# Designing a minibinder for a head-tail adaptor protein

The target is a head-tail adaptor protein from an Alphaproteobacteria bacterium.

Target sequence: MTAFSRSVDSLFAKLGVAATFQPRIGMNRAVTLIPKRPDEIIGLRQSDISSEVTLFDLRINEVADPKADDVVIYQGEEYRIIGEPRRDIHRLIWTVEAVKR

Starting binder sequence: HSLNYESTAPIEVEIDGEPVFVDAYVNRVGDGYEAVGLSVYHDGKVVPLSKYAEKIREALKRMIEEGELDEERVKVARAMISFIERFIERLRQ

Modelled complex:
Amino acid sequence: MTAFSRSVDSLFAKLGVAATFQPRIGMNRAVTLIPKRPDEIIGLRQSDISSEVTLFDLRINEVADPKADDVVIYQGEEYRIIGEPRRDIHRLIWTVEAVKR
Amino acid sequence: HSLNYESTAPIEVEIDGEPVFVDAYVNRVGDGYEAVGLSVYHDGKVVPLSKYAEKIREALKRMIEEGELDEERVKVARAMISFIERFIERLRQ
Repeated sequence: MTAFSRSVDSLFAKLGVAATFQPRIGMNRAVTLIPKRPDEIIGLRQSDISSEVTLFDLRINEVADPKADDVVIYQGEEYRIIGEPRRDIHRLIWTVEAVKR
Repeated sequence: HSLNYESTAPIEVEIDGEPVFVDAYVNRVGDGYEAVGLSVYHDGKVVPLSKYAEKIREALKRMIEEGELDEERVKVARAMISFIERFIERLRQ
């Protein structure tokens, strides 16, 4: 286990929130995710991301291959993944853009 | 519209005895990275970079000097440091 893996474990232990991942095809799964809003990321401009978008960080060991139109159920609300999920440089985290339905 | 970046695994630094997590969003530039976004977390919450900027910079520099980071994480940490230095300079204008 690397320092990257331990840092990700600690981050999700501190910031993670229980949610459900609902793929278009297959069974729903319980996941731990980190919700992020674009305005909480220093350096990003409003023109780079719609204010109606929520970002979710998902663990790769919980969701191997998220896709557009998969759904995240977070705090009782359904969020549909849009666009192409982005994997982190160490392949430990997916970041997805999603819009509330 | 979608962002043009790669996310990184966060780096945990110790500031005044407390863990602080720094998460970067980067573009590849040559053999390294340029950070285009940072989030800073303390005590389970997003905190303003301005409050922690100099301490994070010093902590990351120390981690690099003391060999606490592997080669790939050094590239990420240097990108974070560069971002923070630009941020601090902007605050002084």

All structures and binding effects described here are inferred by computation, and none has been measured.

## The binder's strands and loops

The first mutant, E6K + Y25F, leaves predicted binding unchanged. It reverses a charge on the binder's first strand and removes a hydroxyl from the second. Neither it nor the starting design docks reliably, so there are no contacts to interpret, and the starting design remains the parent.

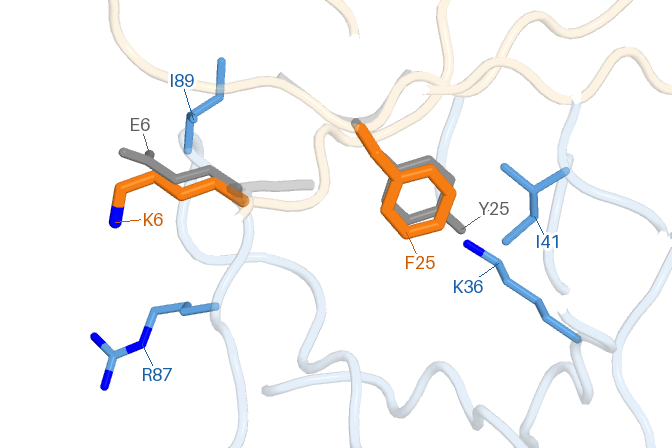
Y25F and E6K near target Lys36, Ile41, Arg87 and Ile89, with old side chains in gray, new ones in orange and target residues in blue. Only one of the repeated predictions is pictured each time, with dashes for its possible hydrogen bonds; the text goes by what most predictions agree on, which may be fewer bonds.

L38N + Y41Q is predicted to be harmful. Polar amides replace two largely hydrophobic side chains on the binder's third strand. The placement on the target is still uncertain, so contacts cannot explain the decline.

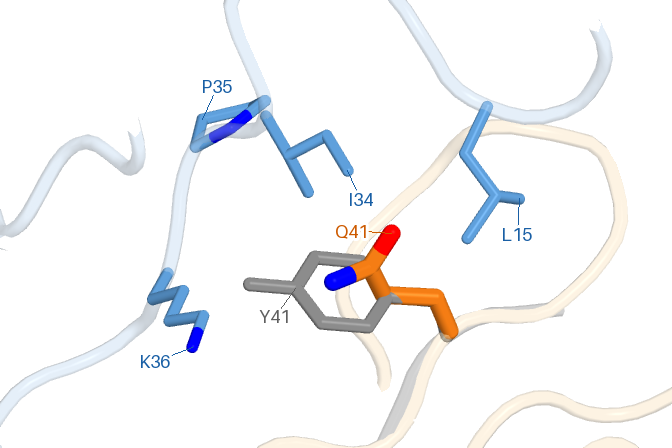
Y41Q near target Leu15, Ile34, Pro35 and Lys36, with the old binder superimposed on the new pose.

With L3F + G44P + R73E, predicted affinity rises sharply, and this mutant becomes the parent. A defined complex now appears. Glu73, on the binder's second helix, hydrogen-bonds to target Thr2 and the backbone of Ala3 and Phe4, packing against the latter two. A carboxylate can accept hydrogen bonds from backbone NH groups, which arginine cannot. In the binder's loops, Phe3 only grazes target Asp48 and Pro44 has no lasting contact. Glu73 is thus the likeliest contributor, although its effect is not isolated.

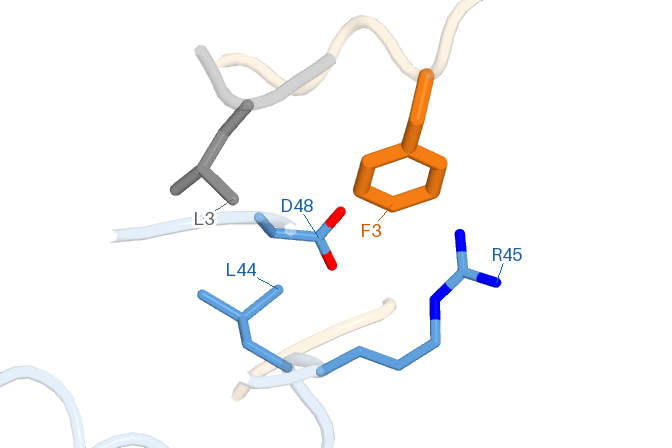
L3F near target Leu44, Arg45 and Asp48, with the old binder superimposed on the new pose.

Predicted binding is much weaker for Y33A + F87Y. Shortening binder Tyr33 on the third strand removes its packing against target Ile89. On the second helix, Tyr87 keeps the contact with target Ile42 but brings a hydroxyl to a hydrophobic partner. Either change could outweigh the new contacts made by binder Phe3.

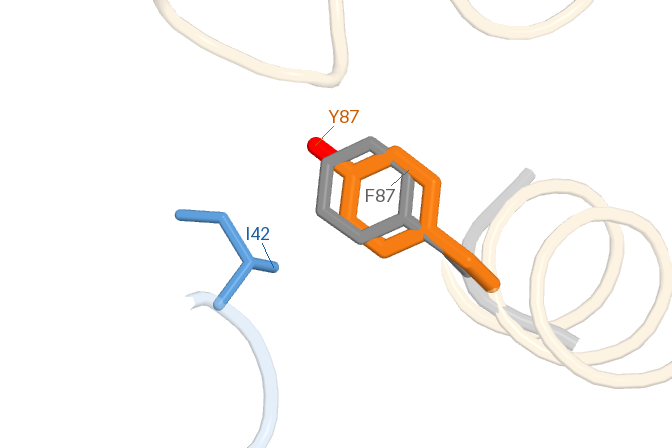
F87Y beside target Ile42.

## The binder's N-terminal segment and its surroundings

Computed binding goes down with T8R + E12D, both on the first strand. Binder Thr8 packs against target Ile89, whereas Arg8 reaches Ile93 and forms a salt bridge with Asp57, close to the like-charged Lys36. The shorter Asp12 loses Glu12's contacts with target Ser7, Ser10 and Lys14. Binder Ser7 also loses its backbone pairing with target Ile89. The new salt bridge apparently cannot repay these losses.

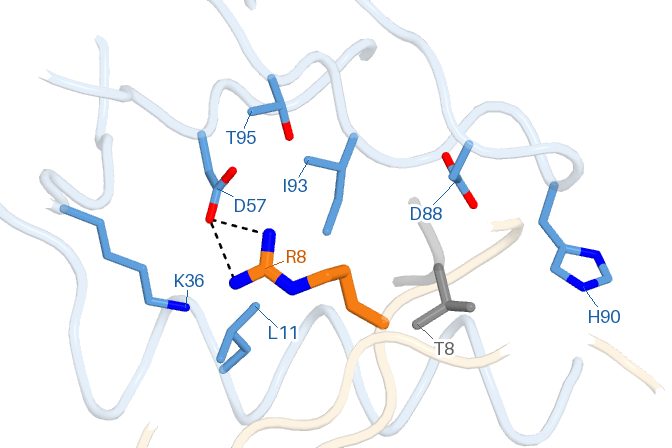
T8R among target Leu11, Lys36, Asp57, Asp88, His90, Ile93 and Thr95.

Y5F + P10S greatly improves predicted binding and is carried forward. In the binder's N-terminal loop, Tyr5 makes only glancing contacts, but Phe5 packs against target Arg86 and hydrogen-bonds to it through the backbone. Binder Phe3 now settles against target Pro38, Leu44 and Arg45. Ser10 gives up the proline's packing on target Val8 and Leu11, and binder residues 6 to 8 lose contacts with target Ile89. Removing the hydroxyl, freeing the strand from proline, or both may let the loop seat better.

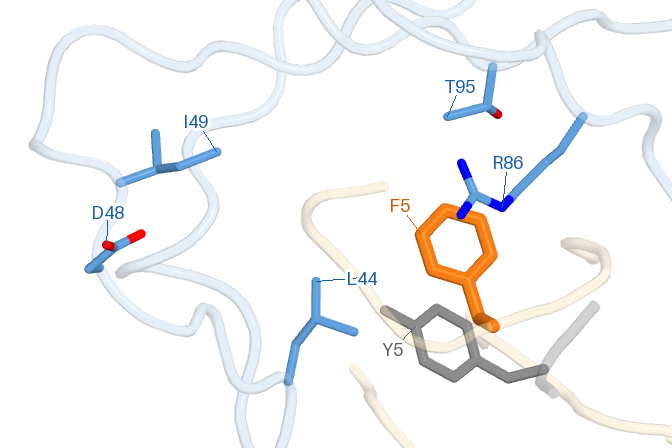
Y5F among target Leu44, Asp48, Ile49, Arg86 and Thr95.

For F5A + D43E, predicted affinity falls steeply. Binder Ala5 keeps the backbone hydrogen bond to target Arg86 but has no ring to pack there, and binder Phe3 leaves target Pro38, Arg45 and Gln46. In another loop, Glu43 touches target Lys14 without Asp43's salt bridge. The pattern suggests that Phe5 helps hold the N-terminal loop in place.

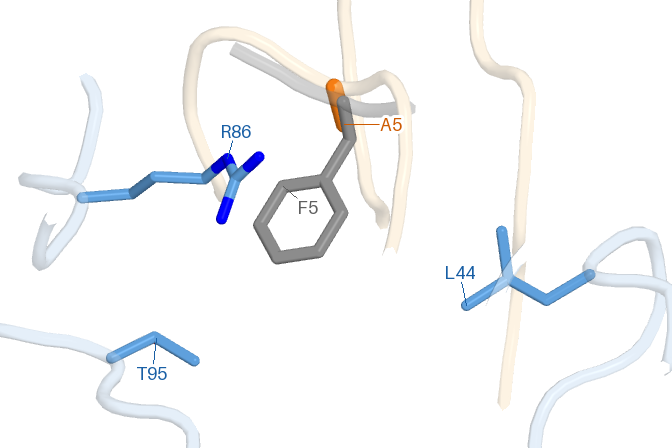
F5A near target Leu44, Arg86 and Thr95.

G37K + E68I gives weaker predicted binding. On the third strand, Gly37 only skirts target residues 41 to 44, while Lys37 packs on Ile41, Ile42 and Ile49 and pairs with Asp48. The binder's loop residue 68 has little contact in either form. Binder Phe3, however, loses target Pro38, Leu44 and Arg45, so the added bulk may disturb neighboring packing.

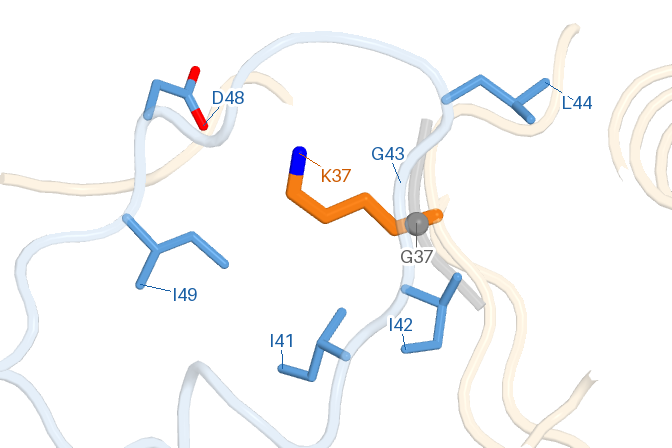
G37K beside target Ile41, Ile42, Gly43, Leu44, Asp48 and Ile49.

T8K + S39L + V76K is predicted to be very harmful. Binder Lys8 trades threonine's backbone pairing with target Ile89 and packing on Thr95 for a salt bridge to Asp57, again near Lys36. Leu39 extends the third strand's contact from target Ile41 to Lys36 and Glu40. On the second helix, Lys76 hydrogen-bonds to target His90 but puts a charged residue against Phe4 and Ile89. The two lysines are plausible liabilities.

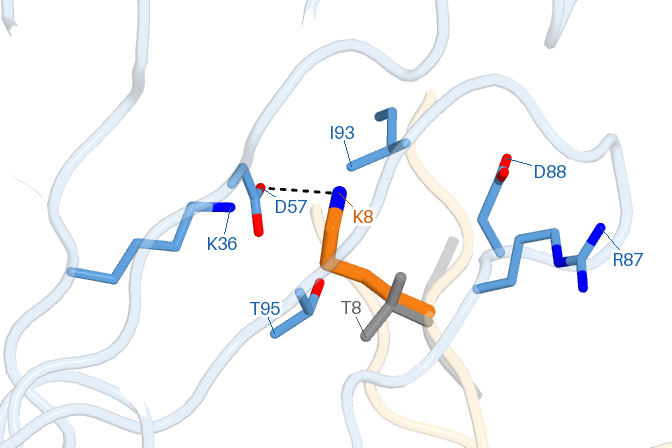
T8K among target Lys36, Asp57, Arg87, Asp88, Ile93 and Thr95.

Computed binding also drops far with S2K + F21S + P44M. Binder Lys2 gains contacts with target Ser47 and Ile82 but loses serine's side-chain hydrogen bond to Glu97, and Met44 adds packing on target Lys14. The clearest loss is on the second strand, where binder Phe21 covers target Ser10, Leu11, Lys14 and Leu15 and serine scarcely reaches Leu11. Uncovering this helical surface probably costs the most.

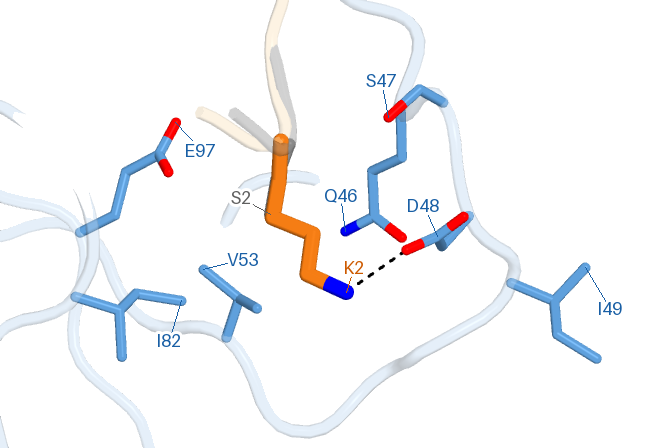
S2K near target Gln46, Ser47, Asp48, Ile49, Val53, Ile82 and Glu97.

Predicted binding is greatly reduced by F5W + E68I + E72L. Binder Trp5 retains target Arg86 and adds Leu44 and Leu55, Leu72 on the second helix packs on target Ile89, and Ile68 stays clear of the target. Meanwhile, binder Phe3 loses target Leu55 and binder Thr8 loses Thr95. The larger ring may crowd its neighbors, though removing two glutamates could also matter.

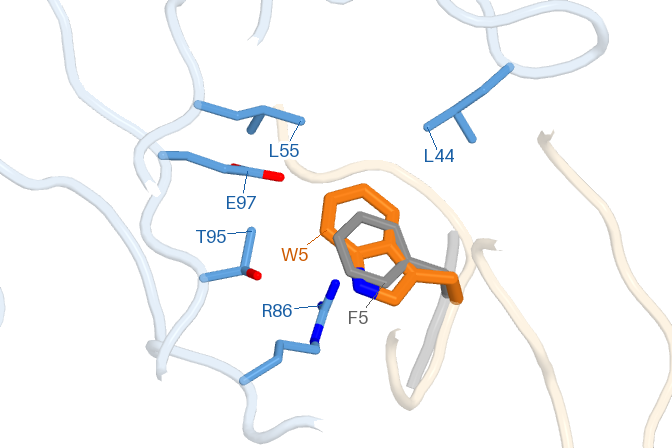
F5W among target Leu44, Leu55, Arg86, Thr95 and Glu97.

## The face of the binder's sheet and its edges

I11V + S39Y is predicted to be helpful, and it becomes the parent. Binder Ser39 touches only target Ile41, whereas Tyr39 spreads across Leu15, Lys36, Glu40 and Ile41. An aromatic ring suits both the hydrophobic residues and the aliphatic stems of the charged ones. On the first strand, Val11 packs against target Phe4, which Ile11 does not, and binder Ala9 joins it. Both patches may contribute, despite some lost contacts, including binder Tyr25's packing on target Lys36.

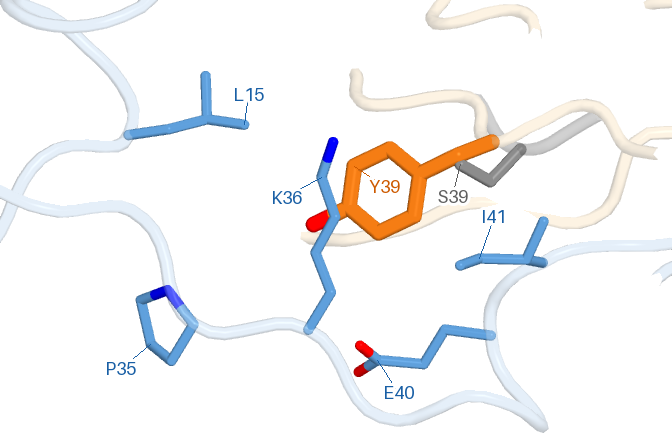
S39Y beside target Leu15, Pro35, Lys36, Glu40 and Ile41.

With Y39K + V76F, predicted affinity falls a long way. Binder Lys39 forms a salt bridge with target Glu40 but abandons Leu15 and Lys36. Phe76 touches the same target residues as valine, Phe4 and Ile89, while binder Tyr33 loses Ile89 and binder Phe21 loses Leu15. Reduced coverage at position 39 and crowding at position 76 are both reasonable explanations.

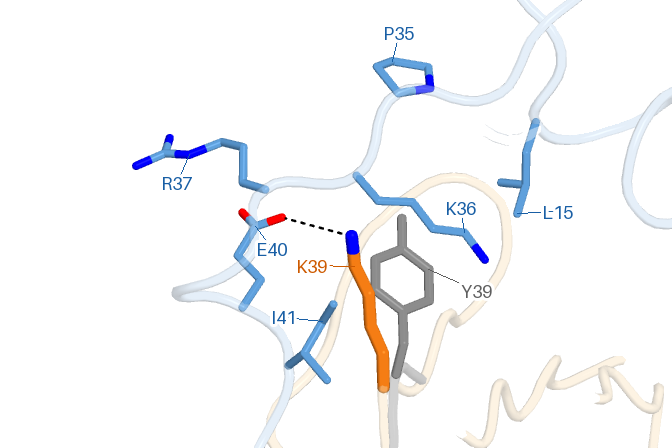
Y39K near target Leu15, Pro35, Lys36, Arg37, Glu40 and Ile41.

S2Q + V36W lowers computed binding. Binder Gln2 packs on target Val53 and keeps a backbone bond to Glu97, but loses serine's bonds to Ser47 and its side-chain bond to Glu97. On the third strand, Trp36 merely brushes target Ile42, Gly43 and Leu44, as valine does. Hydrogen bonds seem to be lost for little new packing.

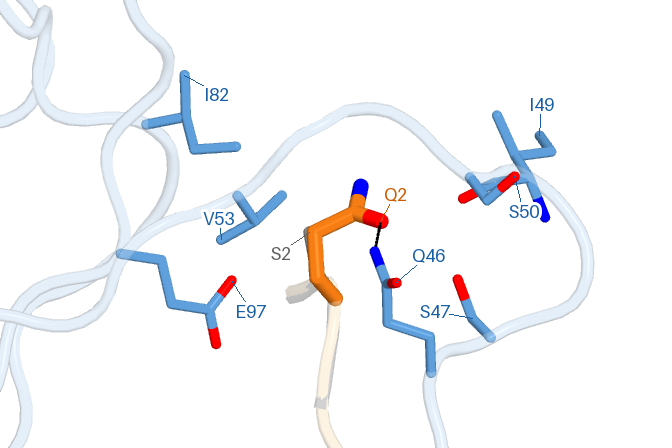
S2Q near target Gln46, Ser47, Ile49, Ser50, Val53, Ile82 and Glu97.

E12K + D43E is predicted to be harmless but brings no gain, so the parent is kept. Binder Lys12 retains the backbone bond to target Ser7 and loses the hydrogen bond to Ser10, while Glu43 gains a salt bridge with target Lys14. These changes may cancel, or each may matter little. Tolerance of Glu43 here points toward Ala5 as the problem in F5A + D43E.

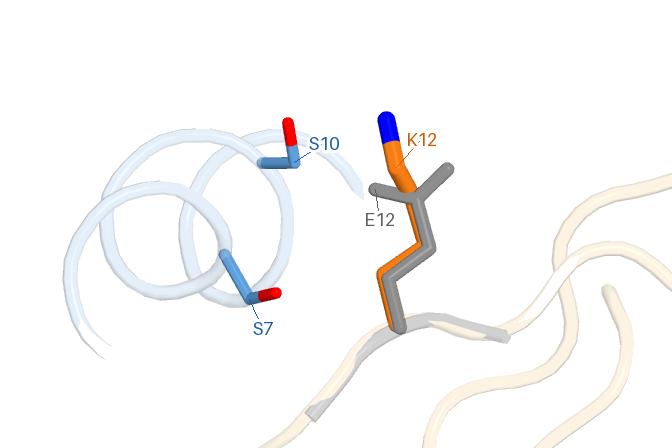
E12K beside target Ser7 and Ser10.

## Loop and strand contacts around target Leu44 and Lys36

Predicted binding is far weaker with F5L + L38E + E68Q. Binder Leu5 keeps its backbone bond to target Arg86 but loses the ring's packing on Leu44, Arg86 and Thr95, and binder Phe3 sheds contacts too. Glu38 preserves backbone pairing with target Ile42, while Gln68 loses the pairing with target Ala3. Hydrophobicity alone may not suffice at position 5, although the other mutations could share the cost.

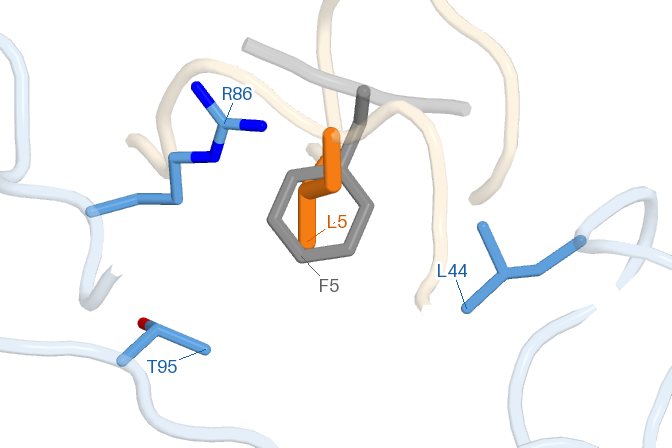
F5L near target Leu44, Arg86 and Thr95.

For F3L + D23V, computed binding holds about level, and the parent stays. Binder Leu3 gives up target Pro38, Leu44, Arg45, Gln46 and Val53, keeps Leu55 and Glu97, and adds Ile49. On the second strand, Val23 removes both a salt bridge to target Lys36 and a likely repulsion from Asp57. Phe3 therefore seems replaceable despite its broad contacts, unless Val23 is compensating.

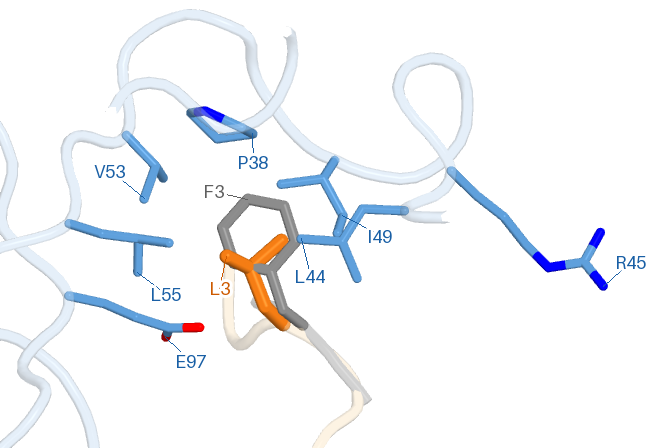
F3L among target Pro38, Leu44, Arg45, Ile49, Val53, Leu55 and Glu97.

V36S + D70V likewise leaves predicted affinity about unchanged and is not kept. Binder Ser36 gains backbone pairing with target Leu44, and the binder's loop residue 70 packs on target Thr2 in either form. Small losses elsewhere, including binder Met80's contact with target Phe4, may offset the new bond.

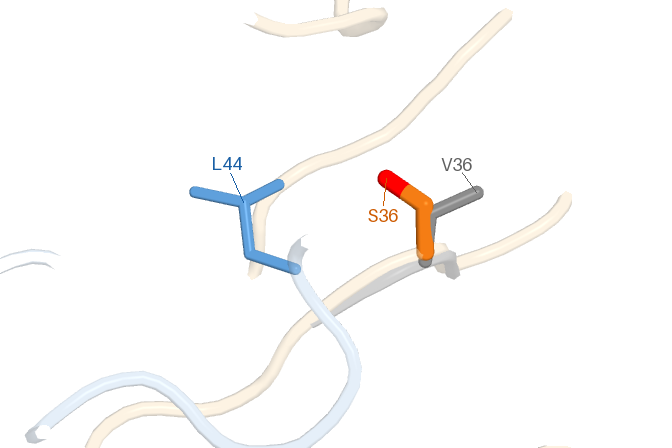
V36S beside target Leu44.

S10P + Y39N strongly reduces predicted binding. Binder Pro10 packs on target Val8, Leu11 and Ile93, and binder residues 6 to 8 regain contacts with target Ile89. In exchange, binder Phe3 loses target Pro38 and Arg45, nearly reversing the shift seen with Y5F + P10S. Asn39 leaves target Leu15 and hardly reaches Lys36, Glu40 or Ile41. Both the shift and the missing ring may contribute.

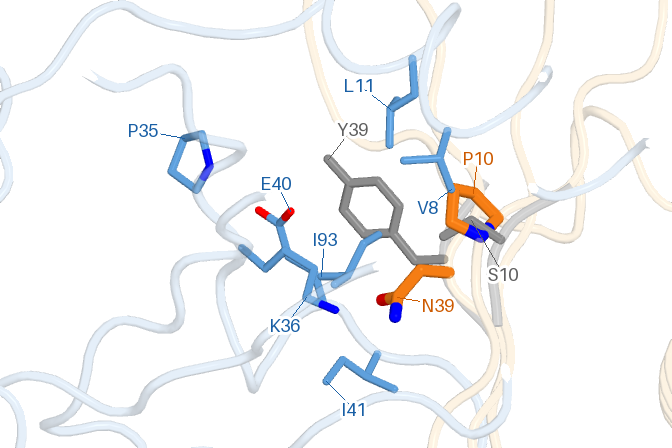
Y39N and S10P near target Val8, Leu11, Pro35, Lys36, Glu40, Ile41 and Ile93.

## The interface as a whole

The best design carries L3F + Y5F + P10S + I11V + S39Y + G44P + R73E. Its predicted binding is far stronger than that of the starting design, and its interface is modelled with confidence.

Final binder sequence: HSFNFESTASVEVEIDGEPVFVDAYVNRVGDGYEAVGLYVYHDPKVVPLSKYAEKIREALKRMIEEGELDEEEVKVARAMISFIERFIERLRQ

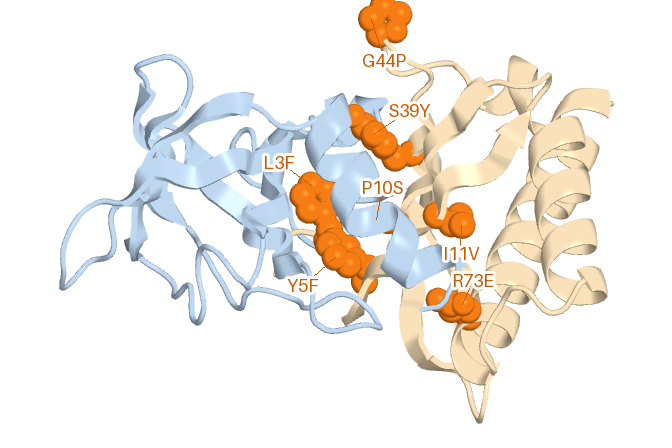
The final complex, with the target in pale blue, the binder in pale orange and side chains that differ from the start as orange spheres.

The predictions favor well-fitted aromatic side chains on several target patches, with the caution that every mutation was tested alongside others. Binder Phe5 lies against target Leu44, Arg86 and Thr95, and designs with tyrosine, alanine, leucine or tryptophan there all have weaker predicted binding. Binder Phe21 covers the target helix around Leu11 and Leu15, and binder Tyr39 spans target Leu15, Lys36, Glu40 and Ile41. Binder Tyr33 and Phe87 rest on target Ile89 and Ile42, respectively. Position 3 appears to accept either phenylalanine or leucine.

Between these patches, the models favor compact residues: Ser10 in place of proline, Val11 against target Phe4, and Val76 against target Phe4 and Ile89. The favored polar contacts are binder Glu73 at the target's N-terminus, binder Ser2 at target Ser47 and Glu97, and binder Thr8 pairing with the backbone of target Ile89.

The predictions argue against long cationic side chains at binder positions 8, 37, 39 and 76, and against shrinking the aromatics at 5, 21, 33 and 39. None of the mutants that adds a salt bridge improves computed binding, so on this target a new charge pair seems a poor trade for established packing or backbone hydrogen bonds.